User: What chemical problem does this site on the Knr4/Smi1-like domain-containing protein from Pseudomonadota pose for a nanobody?

Target: MDSMNIEALKQILQSWINEGYAEGELSVEPEWYVLWHPEEIEEINRDYQLPEYAPGFLTFGGNGGGELLVVNDVGEVFYLPSIGMAPDTAIKIASNLQEFKEYMQ

Starting nanobody: EVQLVESGGGVVQPGGSLRLSCAASGFTLRYFAMYWYRQAAGIERELIATIKTNGKTDYVDSVKGRFTISRDNSENTMYLQMNSLRAEDTGLYYCARRNVGNPDLYYWGQGTLVTVSS

Structure prediction before any mutation:
């Protein structure tokens, strides 16, 4: 995890929350976002077992309806199902978190 | 390790009420959709209520308006409030969570018995 790690992700999420982002519409699939709180990131990634079922991804949010928002170790952004999770279920939605931020309302 | 422990079952007269609890450990309950199932003797388990991560709920028709699923995130516990109980509600009640890696598998509790008898 050389370019994206849990500490960097926490800092980015804290910055977004400070700007007022929490939950809202996305202009791309999965059409809705709910950001995890930075303090929950380690716990929620463990609870969803991302290291086991989607290695190389960290979840930073969800859509509230069964998809997780994730970022890989090079900073690319995807969504994938929270149940039946596998790396090949990931659908790319942004090349980096800054691009993803442009989709949040 | 994921564990679910149901409690609150008992014997009640028709028209009565019970509140079931499902205490979760080994995971944070609010991050997952959670389910209540029930099983009458000789019948397959029946899904009766769902609470999604966004808090939205869904019920099978036979319990709509009588049962309410809820959760208390500070206690990591889910509940099923059962009102206007009927004889056909008798059965073993299970809380459940789906397995992340295999959606056909569930984590189950041991169940709590509800008996509705006159």
């Amino acid at each position: 995890m050389d370019s994206m790690n849990i500490e960097a992700l926490k800092q980015i999420l804290q910055s977004w929350i400070n700007e007022g982002y929490a939950e809202g519409e996305l202009s791309v699939e999965p059409e809705w976002y709910v950001l995890w709180h930075p303090e929950e990131i380690e716990e929620i990634n463990r609870d969803y077992q991302l290291p086991e079922y989607a290695p190389g991804f960290l979840t930073f949010g969800g859509n509230g309806g069964g998809e997780l928002l994730v970022v890989n170790d090079v900073g690319e952004v995807f969504y994938l199902p929270s149940i039946g999770m596998a790396p090949d279920t990931a659908i790319k939605i942004a090349s980096n978190l800054q691009e993803f931020k442009e989709y949040m309302q | 390790e994921v564990q679910l422990v149901e409690s609150g079952g008992g014997v009640v007269q028709p028209g009565g009420s019970l509140r079931l609890s499902c205490a979760a450990s080994g995971f944070t309950l609010r991050y997952f959709a959670m389910y209540w199932y029930r099983q009458a003797a000789g019948i397959e388990r029946e899904l009766i209520a769902t609470i999604k991560t966004n808090g939205k709920t869904d019920y099978v028709d036979s319990v709509k308006g009588r049962f309410t699923i809820s959760r208390d995130n500070s206690e990591n516990t889910m509940y099923l409030q059962m009102n206007s109980l009927r004889a056909e509600d008798t059965g073993l009640y299970y809380c459940a969570r789906r397995n992340v890696g295999n959606p056909d598998l569930y984590y189950w509790g041991q169940g709590t018995l509800v008996t509705v008898s006159s």

Model: The site mixes acidic side chains, which need polar partners when buried, with hydrophobic groups and exposed loop backbone. In the starting binder, Thr28, Arg30, Tyr31 and Phe32 of CDR1 meet a target helix bearing Glu40, Glu43, Asp47 and Tyr48. CDR2 reaches target Gly64, while CDR3 lies along target Ile83, Gly84 and Met85. Numbering is sequential along each chain, with no antibody scheme. All structures and binding outcomes here are computed predictions, not measurements. Each variant is compared with the template, the best design so far.

User: Would the R98W variant bind better or worse than the starting template?

Model: Far worse, by prediction. Arg98 in CDR3 rests against target Ile83, and with tryptophan there the binder has no reliable placement. The rigid indole may fit poorly where a flexible chain sits.

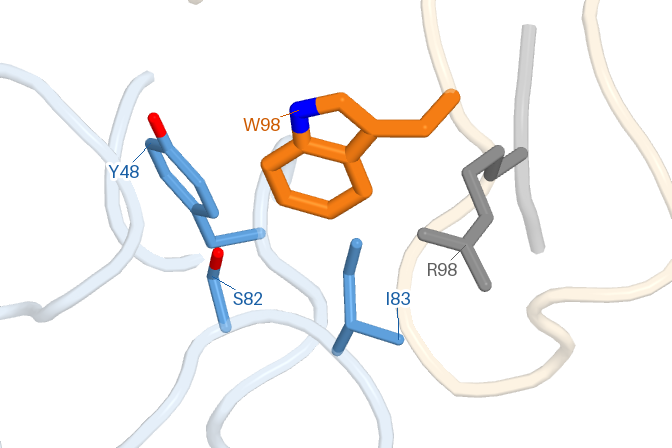
R98W near target Tyr48, Ser82 and Ile83, with the old side chain gray, the new one orange and target residues blue. Throughout, dashed lines are the polar contacts of just the one model drawn; the text counts only contacts that most of the models share.

User: Would G101A make the binder better?

Model: Probably not; predicted binding is worse. Gly101 in CDR3 only grazes target Tyr53, and the alanine variant's contacts are uncertain. The loop may need glycine's small size or backbone freedom.

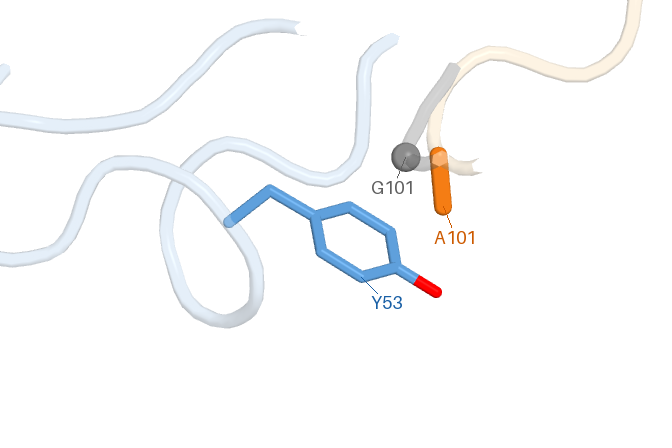
G101A beside target Tyr53.

User: Which direction does binding move with F32I?

Model: Sharply downward, as modelled. Phe32 in CDR1 lies against target Asp47 and Tyr48, whereas the isoleucine variant finds no convincing fit. A branched aliphatic chain may be a poor replacement for a flat aromatic face.

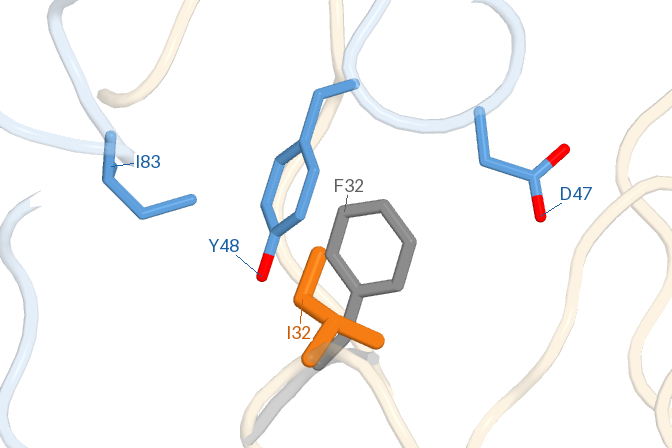
F32I laid onto the template's pose, with target Asp47, Tyr48 and Ile83.

User: Would F32Y bind better or worse than the template?

Model: Much worse, in the prediction. Tyrosine keeps the ring that meets target Asp47 and Tyr48, yet no dependable complex emerges. Aromaticity alone seems insufficient, and the added hydroxyl may be awkward in these surroundings.

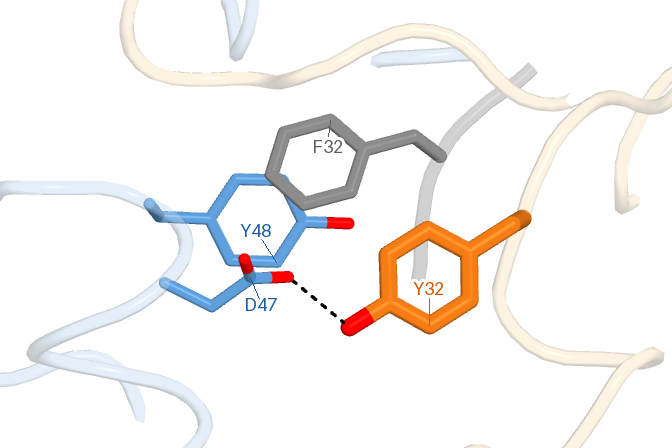
F32Y beside target Asp47 and Tyr48.

User: Would V100I improve the binder?

Model: Probably not; predicted binding looks unchanged. Val100 in CDR3 nestles against target Tyr48, Tyr53 and Met85, with a backbone hydrogen bond to Gly84. Isoleucine keeps these, touches target Gln49 and adds a backbone bond to Met85. The extra contacts bring no clear benefit, so valine stays.

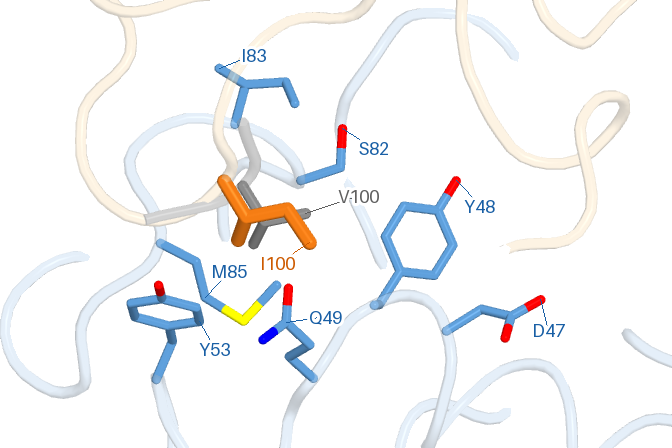
V100I among target Tyr48, Gln49, Tyr53 and Met85.

User: Which way does binding move with A33P and R98K together?

Model: Downward, by prediction. Ala33 in CDR1 has no stable target contact, binder Arg98 leans on target Ile83, and the variant cannot be placed with confidence. Proline restricts the backbone, while lysine keeps the charge but changes its shape. Either could be responsible.

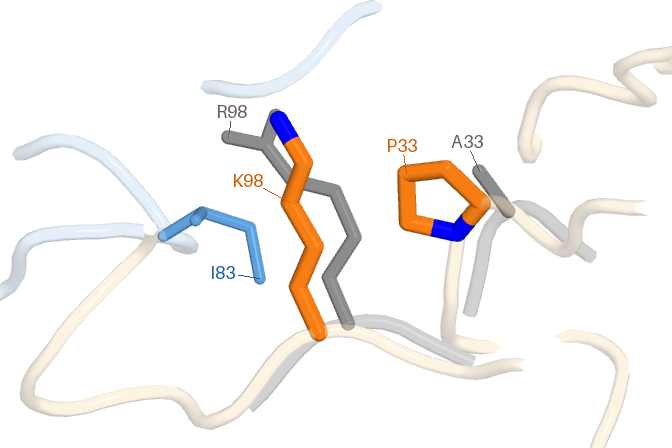
R98K and A33P, with target Ile83.

User: Would F32Y with G101D bind better or worse?

Model: Far worse than the template, as computed. Binder Phe32 normally meets target Asp47 and Tyr48, and Gly101 brushes target Tyr53; the new contacts are unresolved. F32Y is already very damaging alone, so this says little about the aspartate.

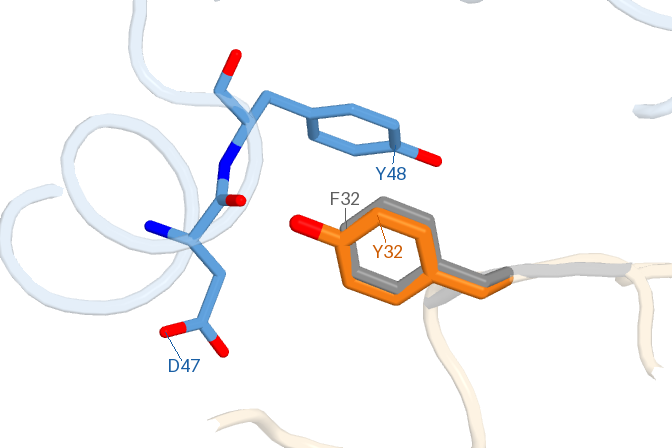
F32Y laid onto the template's pose, beside target Asp47 and Tyr48.

User: Would N54S with Y107R make the binder better?

Model: Probably not; the prediction is worse. Asn54 in CDR2 sits against target Gly64 and hydrogen-bonds to its backbone, while Tyr107 in CDR3 skims target Gln49. Serine might be too short for that bond, but the variant's placement is uncertain and neither substitution is isolated.

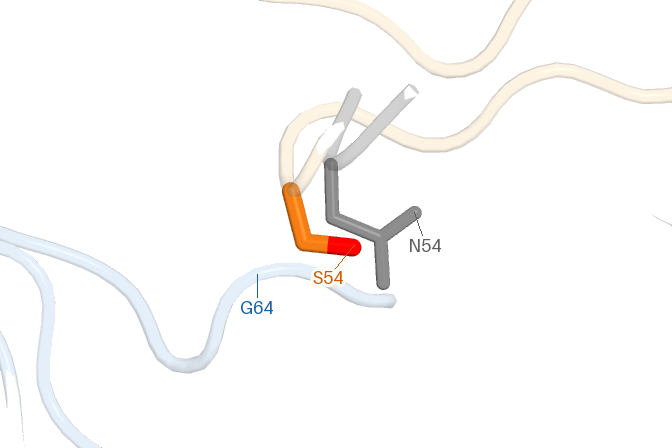
N54S beside target Gly64.

User: Where does binding go with A33S and N99D?

Model: Nowhere; the prediction stays about flat. Binder position 33 lacks a lasting contact as either alanine or serine. In CDR3, Asn99 lightly touches target Tyr53 and Ile83, and aspartate keeps only the touch on Ile83. Such marginal involvement may explain the tolerance. Neither substitution is kept.

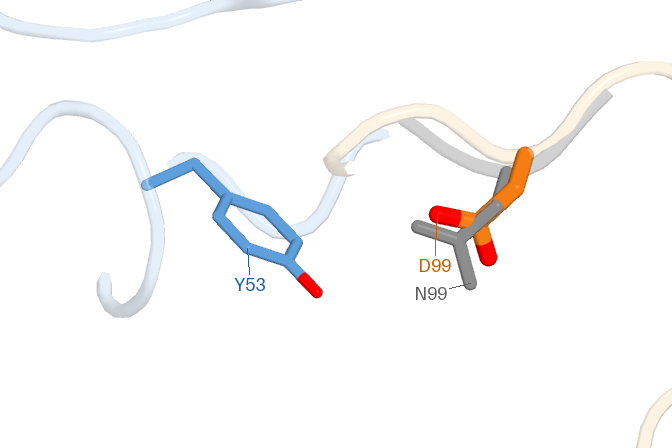
N99D near target Tyr53.

User: Would F27R with Y107D bind better or worse than the template?

Model: Far worse, by prediction. Phe27 in CDR1 and Tyr107 in CDR3 scarcely reach target Asp47 and Gln49, respectively, and the variant has no trustworthy arrangement. Those faint contacts don't explain the drop; perhaps one or both rings support the binder's own loops.

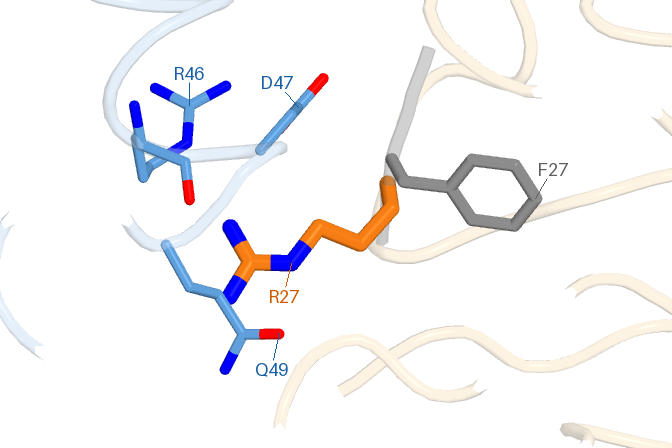
F27R laid onto the template's pose, near target Arg46, Asp47 and Gln49.

User: Would Y31W improve binding?

Model: Probably not; it is predicted to be worse. Tyr31 in CDR1 hydrogen-bonds to target Glu40 and Glu43 and lies along Glu43, Ile44, Asp47 and Tyr48, with a backbone bond to Tyr48. Tryptophan yields no settled complex, possibly because it is bulkier and lacks the hydroxyl that suits those carboxylates.

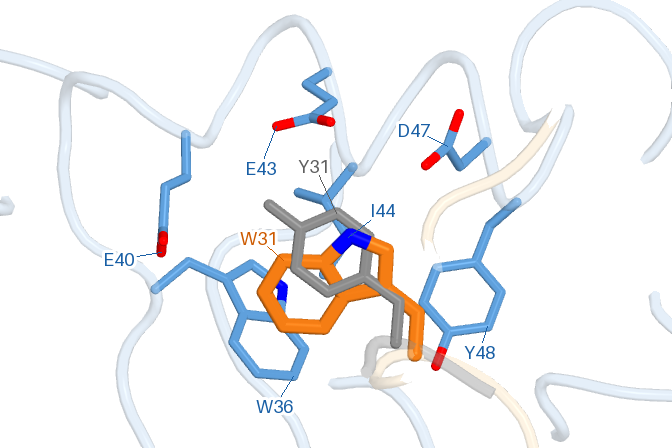
Y31W among target Trp36, Glu40, Glu43, Ile44, Asp47 and Tyr48.

User: Which direction does binding move with F32W and R98N?

Model: Strongly upward, as modelled, and this variant becomes the template. Binder Trp32 keeps phenylalanine's packing against target Tyr48 and now hydrogen-bonds to Asp47, as an indole NH can. Binder Asn98 retains arginine's contact with target Ile83 and adds a hydrogen bond to Ser82.

The binder also shifts. Its Ala33, Lys52 and Thr53 come to rest on target Gly65, Gly64 and Trp36, respectively, while its Pro103 leaves target Ile83. The smaller residue at 98 may make room for the larger ring at 32, but neither substitution can be credited alone.

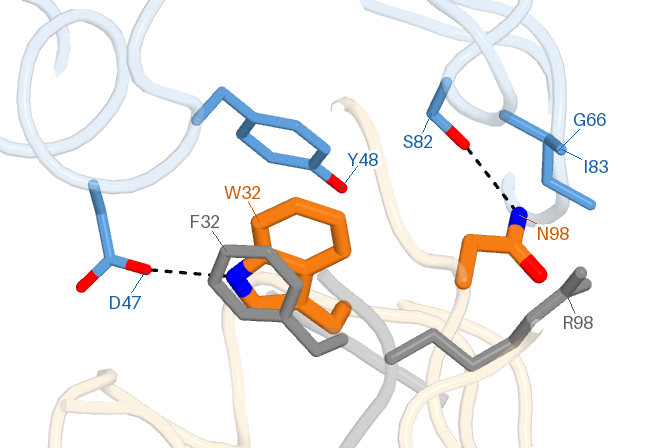
F32W and R98N, with target Asp47, Tyr48, Gly66, Ser82 and Ile83.

User: Would K56R bind better or worse than this new template?

Model: Better, by prediction, so it joins the template. Lys56 in CDR2 forms a salt bridge with target Glu23. Arginine preserves it and also lies against the target's own Trp32, while binder Val100 gains contact with target Gln49. The flat guanidinium plausibly suits a spot where a carboxylate neighbours an aromatic ring.

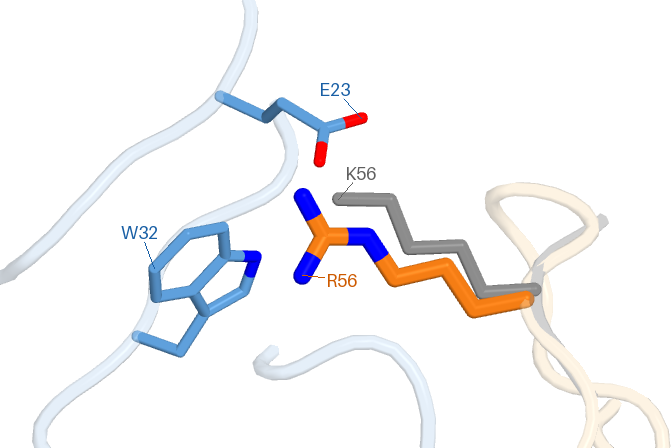
K56R beside target Glu23 and Trp32.

User: Would Y106T make the binder better?

Model: Probably not; modelled binding is worse. Tyr106 in CDR3 presses against target Ile83, whereas threonine makes no consistent contact. Binder Pro103 returns to Ile83, but binder Asn98 loses its hydrogen bond to target Ser82, and Asn99 its backbone bond to target Gly84. The ring may help hold CDR3 in register.

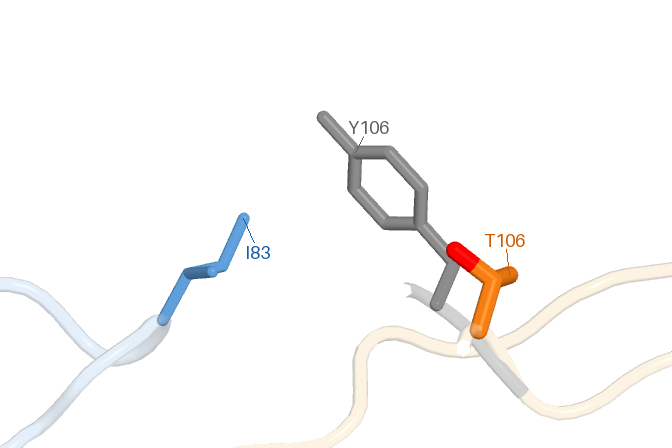
Y106T beside target Ile83.

User: Which way does binding move with G101D and Y106F?

Model: Steeply downward, in the prediction. In the template, Gly101 grazes target Tyr53 and Tyr106 meets target Ile83; the variant has no credible docking. Phenylalanine keeps the ring, so the aspartate is the likelier cause, though losing the hydroxyl could matter too.

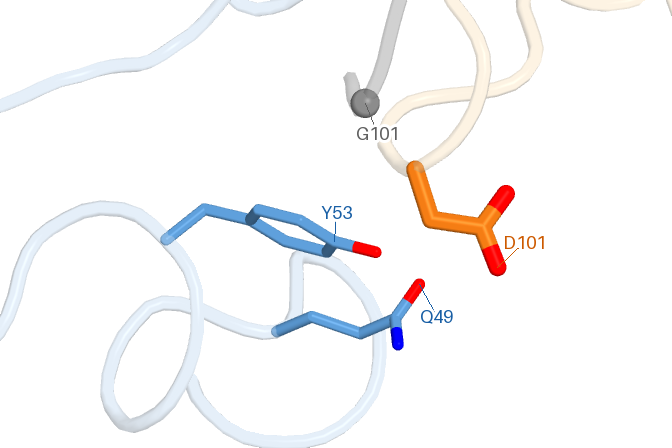
G101D near target Gln49 and Tyr53.

User: Would G101L bind better or worse than the template?

Model: Far worse, as computed. Glycine's slight contact with target Tyr53 gives way to an uncertain complex. Since alanine also hurts, a need for little bulk or an unusual backbone shape seems likely at binder position 101.

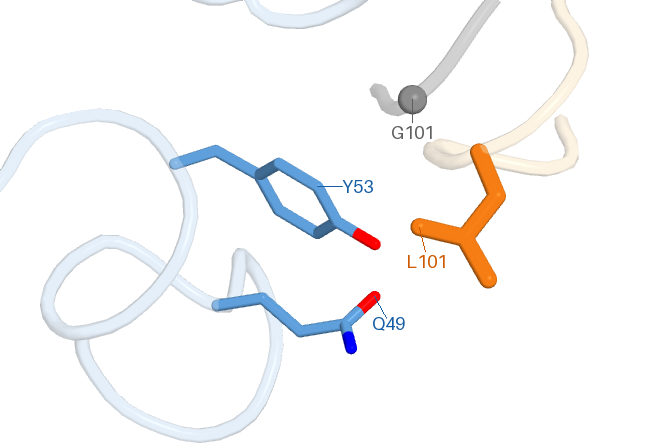
G101L near target Gln49 and Tyr53.

User: Would Y31H with N54T improve the binder?

Model: Probably not; expected binding is worse. Binder His31 keeps tyrosine's packing along target Glu43, Ile44 and Asp47 and the backbone bond to Tyr48, but hydrogen-bonds to Asp47 instead of Glu43. Binder Thr28 meanwhile loses a hydrogen bond to Asp47. In this template, binder Asn54 touches target Glu23 and Val34 and hydrogen-bonds to Glu23; threonine keeps only the packing. The lost polar contacts may explain the decline, though the two substitutions cannot be separated.

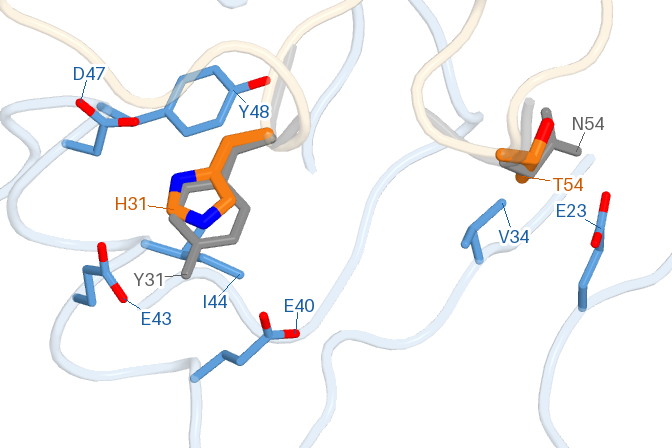
Y31H and N54T, with target Glu23, Val34, Glu43, Ile44, Asp47 and Tyr48.

User: Which design is best overall?

Model: The one carrying F32W, R98N and K56R. It is predicted to bind far better than the starting nanobody, with a confidently modelled interface.

Final sequence: EVQLVESGGGVVQPGGSLRLSCAASGFTLRYWAMYWYRQAAGIERELIATIKTNGRTDYVDSVKGRFTISRDNSENTMYLQMNSLRAEDTGLYYCARNNVGNPDLYYWGQGTLVTVSS

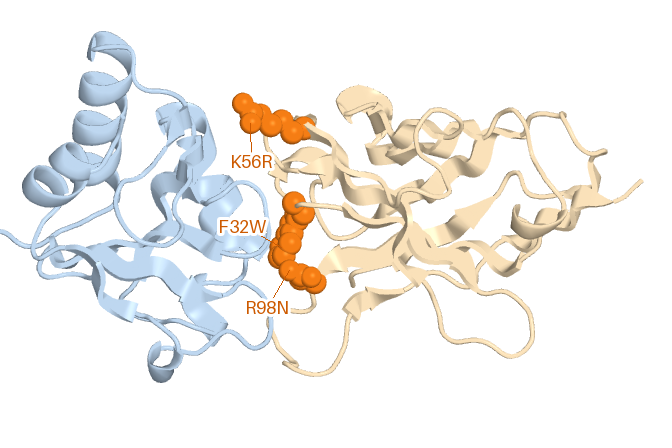
The whole final complex, with the target pale blue, the binder pale orange and the side chains that differ from the start as orange spheres.

User: What does this target want from a binder?

Model: Along the target's acidic helix, the predictions favor aromatic packing combined with hydrogen-bond donors. Binder Tyr31 bonds to target Glu43, binder Thr28 and Trp32 bond to target Asp47, and binder Arg30 pairs with target Glu40. Tryptophan at 32 is supported only together with the small, polar Asn98, which reaches target Ser82.

In CDR2, they favor the amide of Asn54 and the charge of Arg56 facing target Glu23, with the arginine also against target Trp32. In CDR3, they favor backbone bonds from positions 99 and 100 to the target loop at Gly84 and Met85, a branched hydrophobic residue at 100, glycine at 101, and tyrosine at 106 against target Ile83.

They argue against adding a side chain at binder position 101 or shrinking 106 to threonine and, at least in the starting design, against tryptophan at 31 or 98 and isoleucine or tyrosine at 32. Replacing both Phe27 and Tyr107 with charged residues is also disfavored: a residue that hardly touches the target is not necessarily free to change.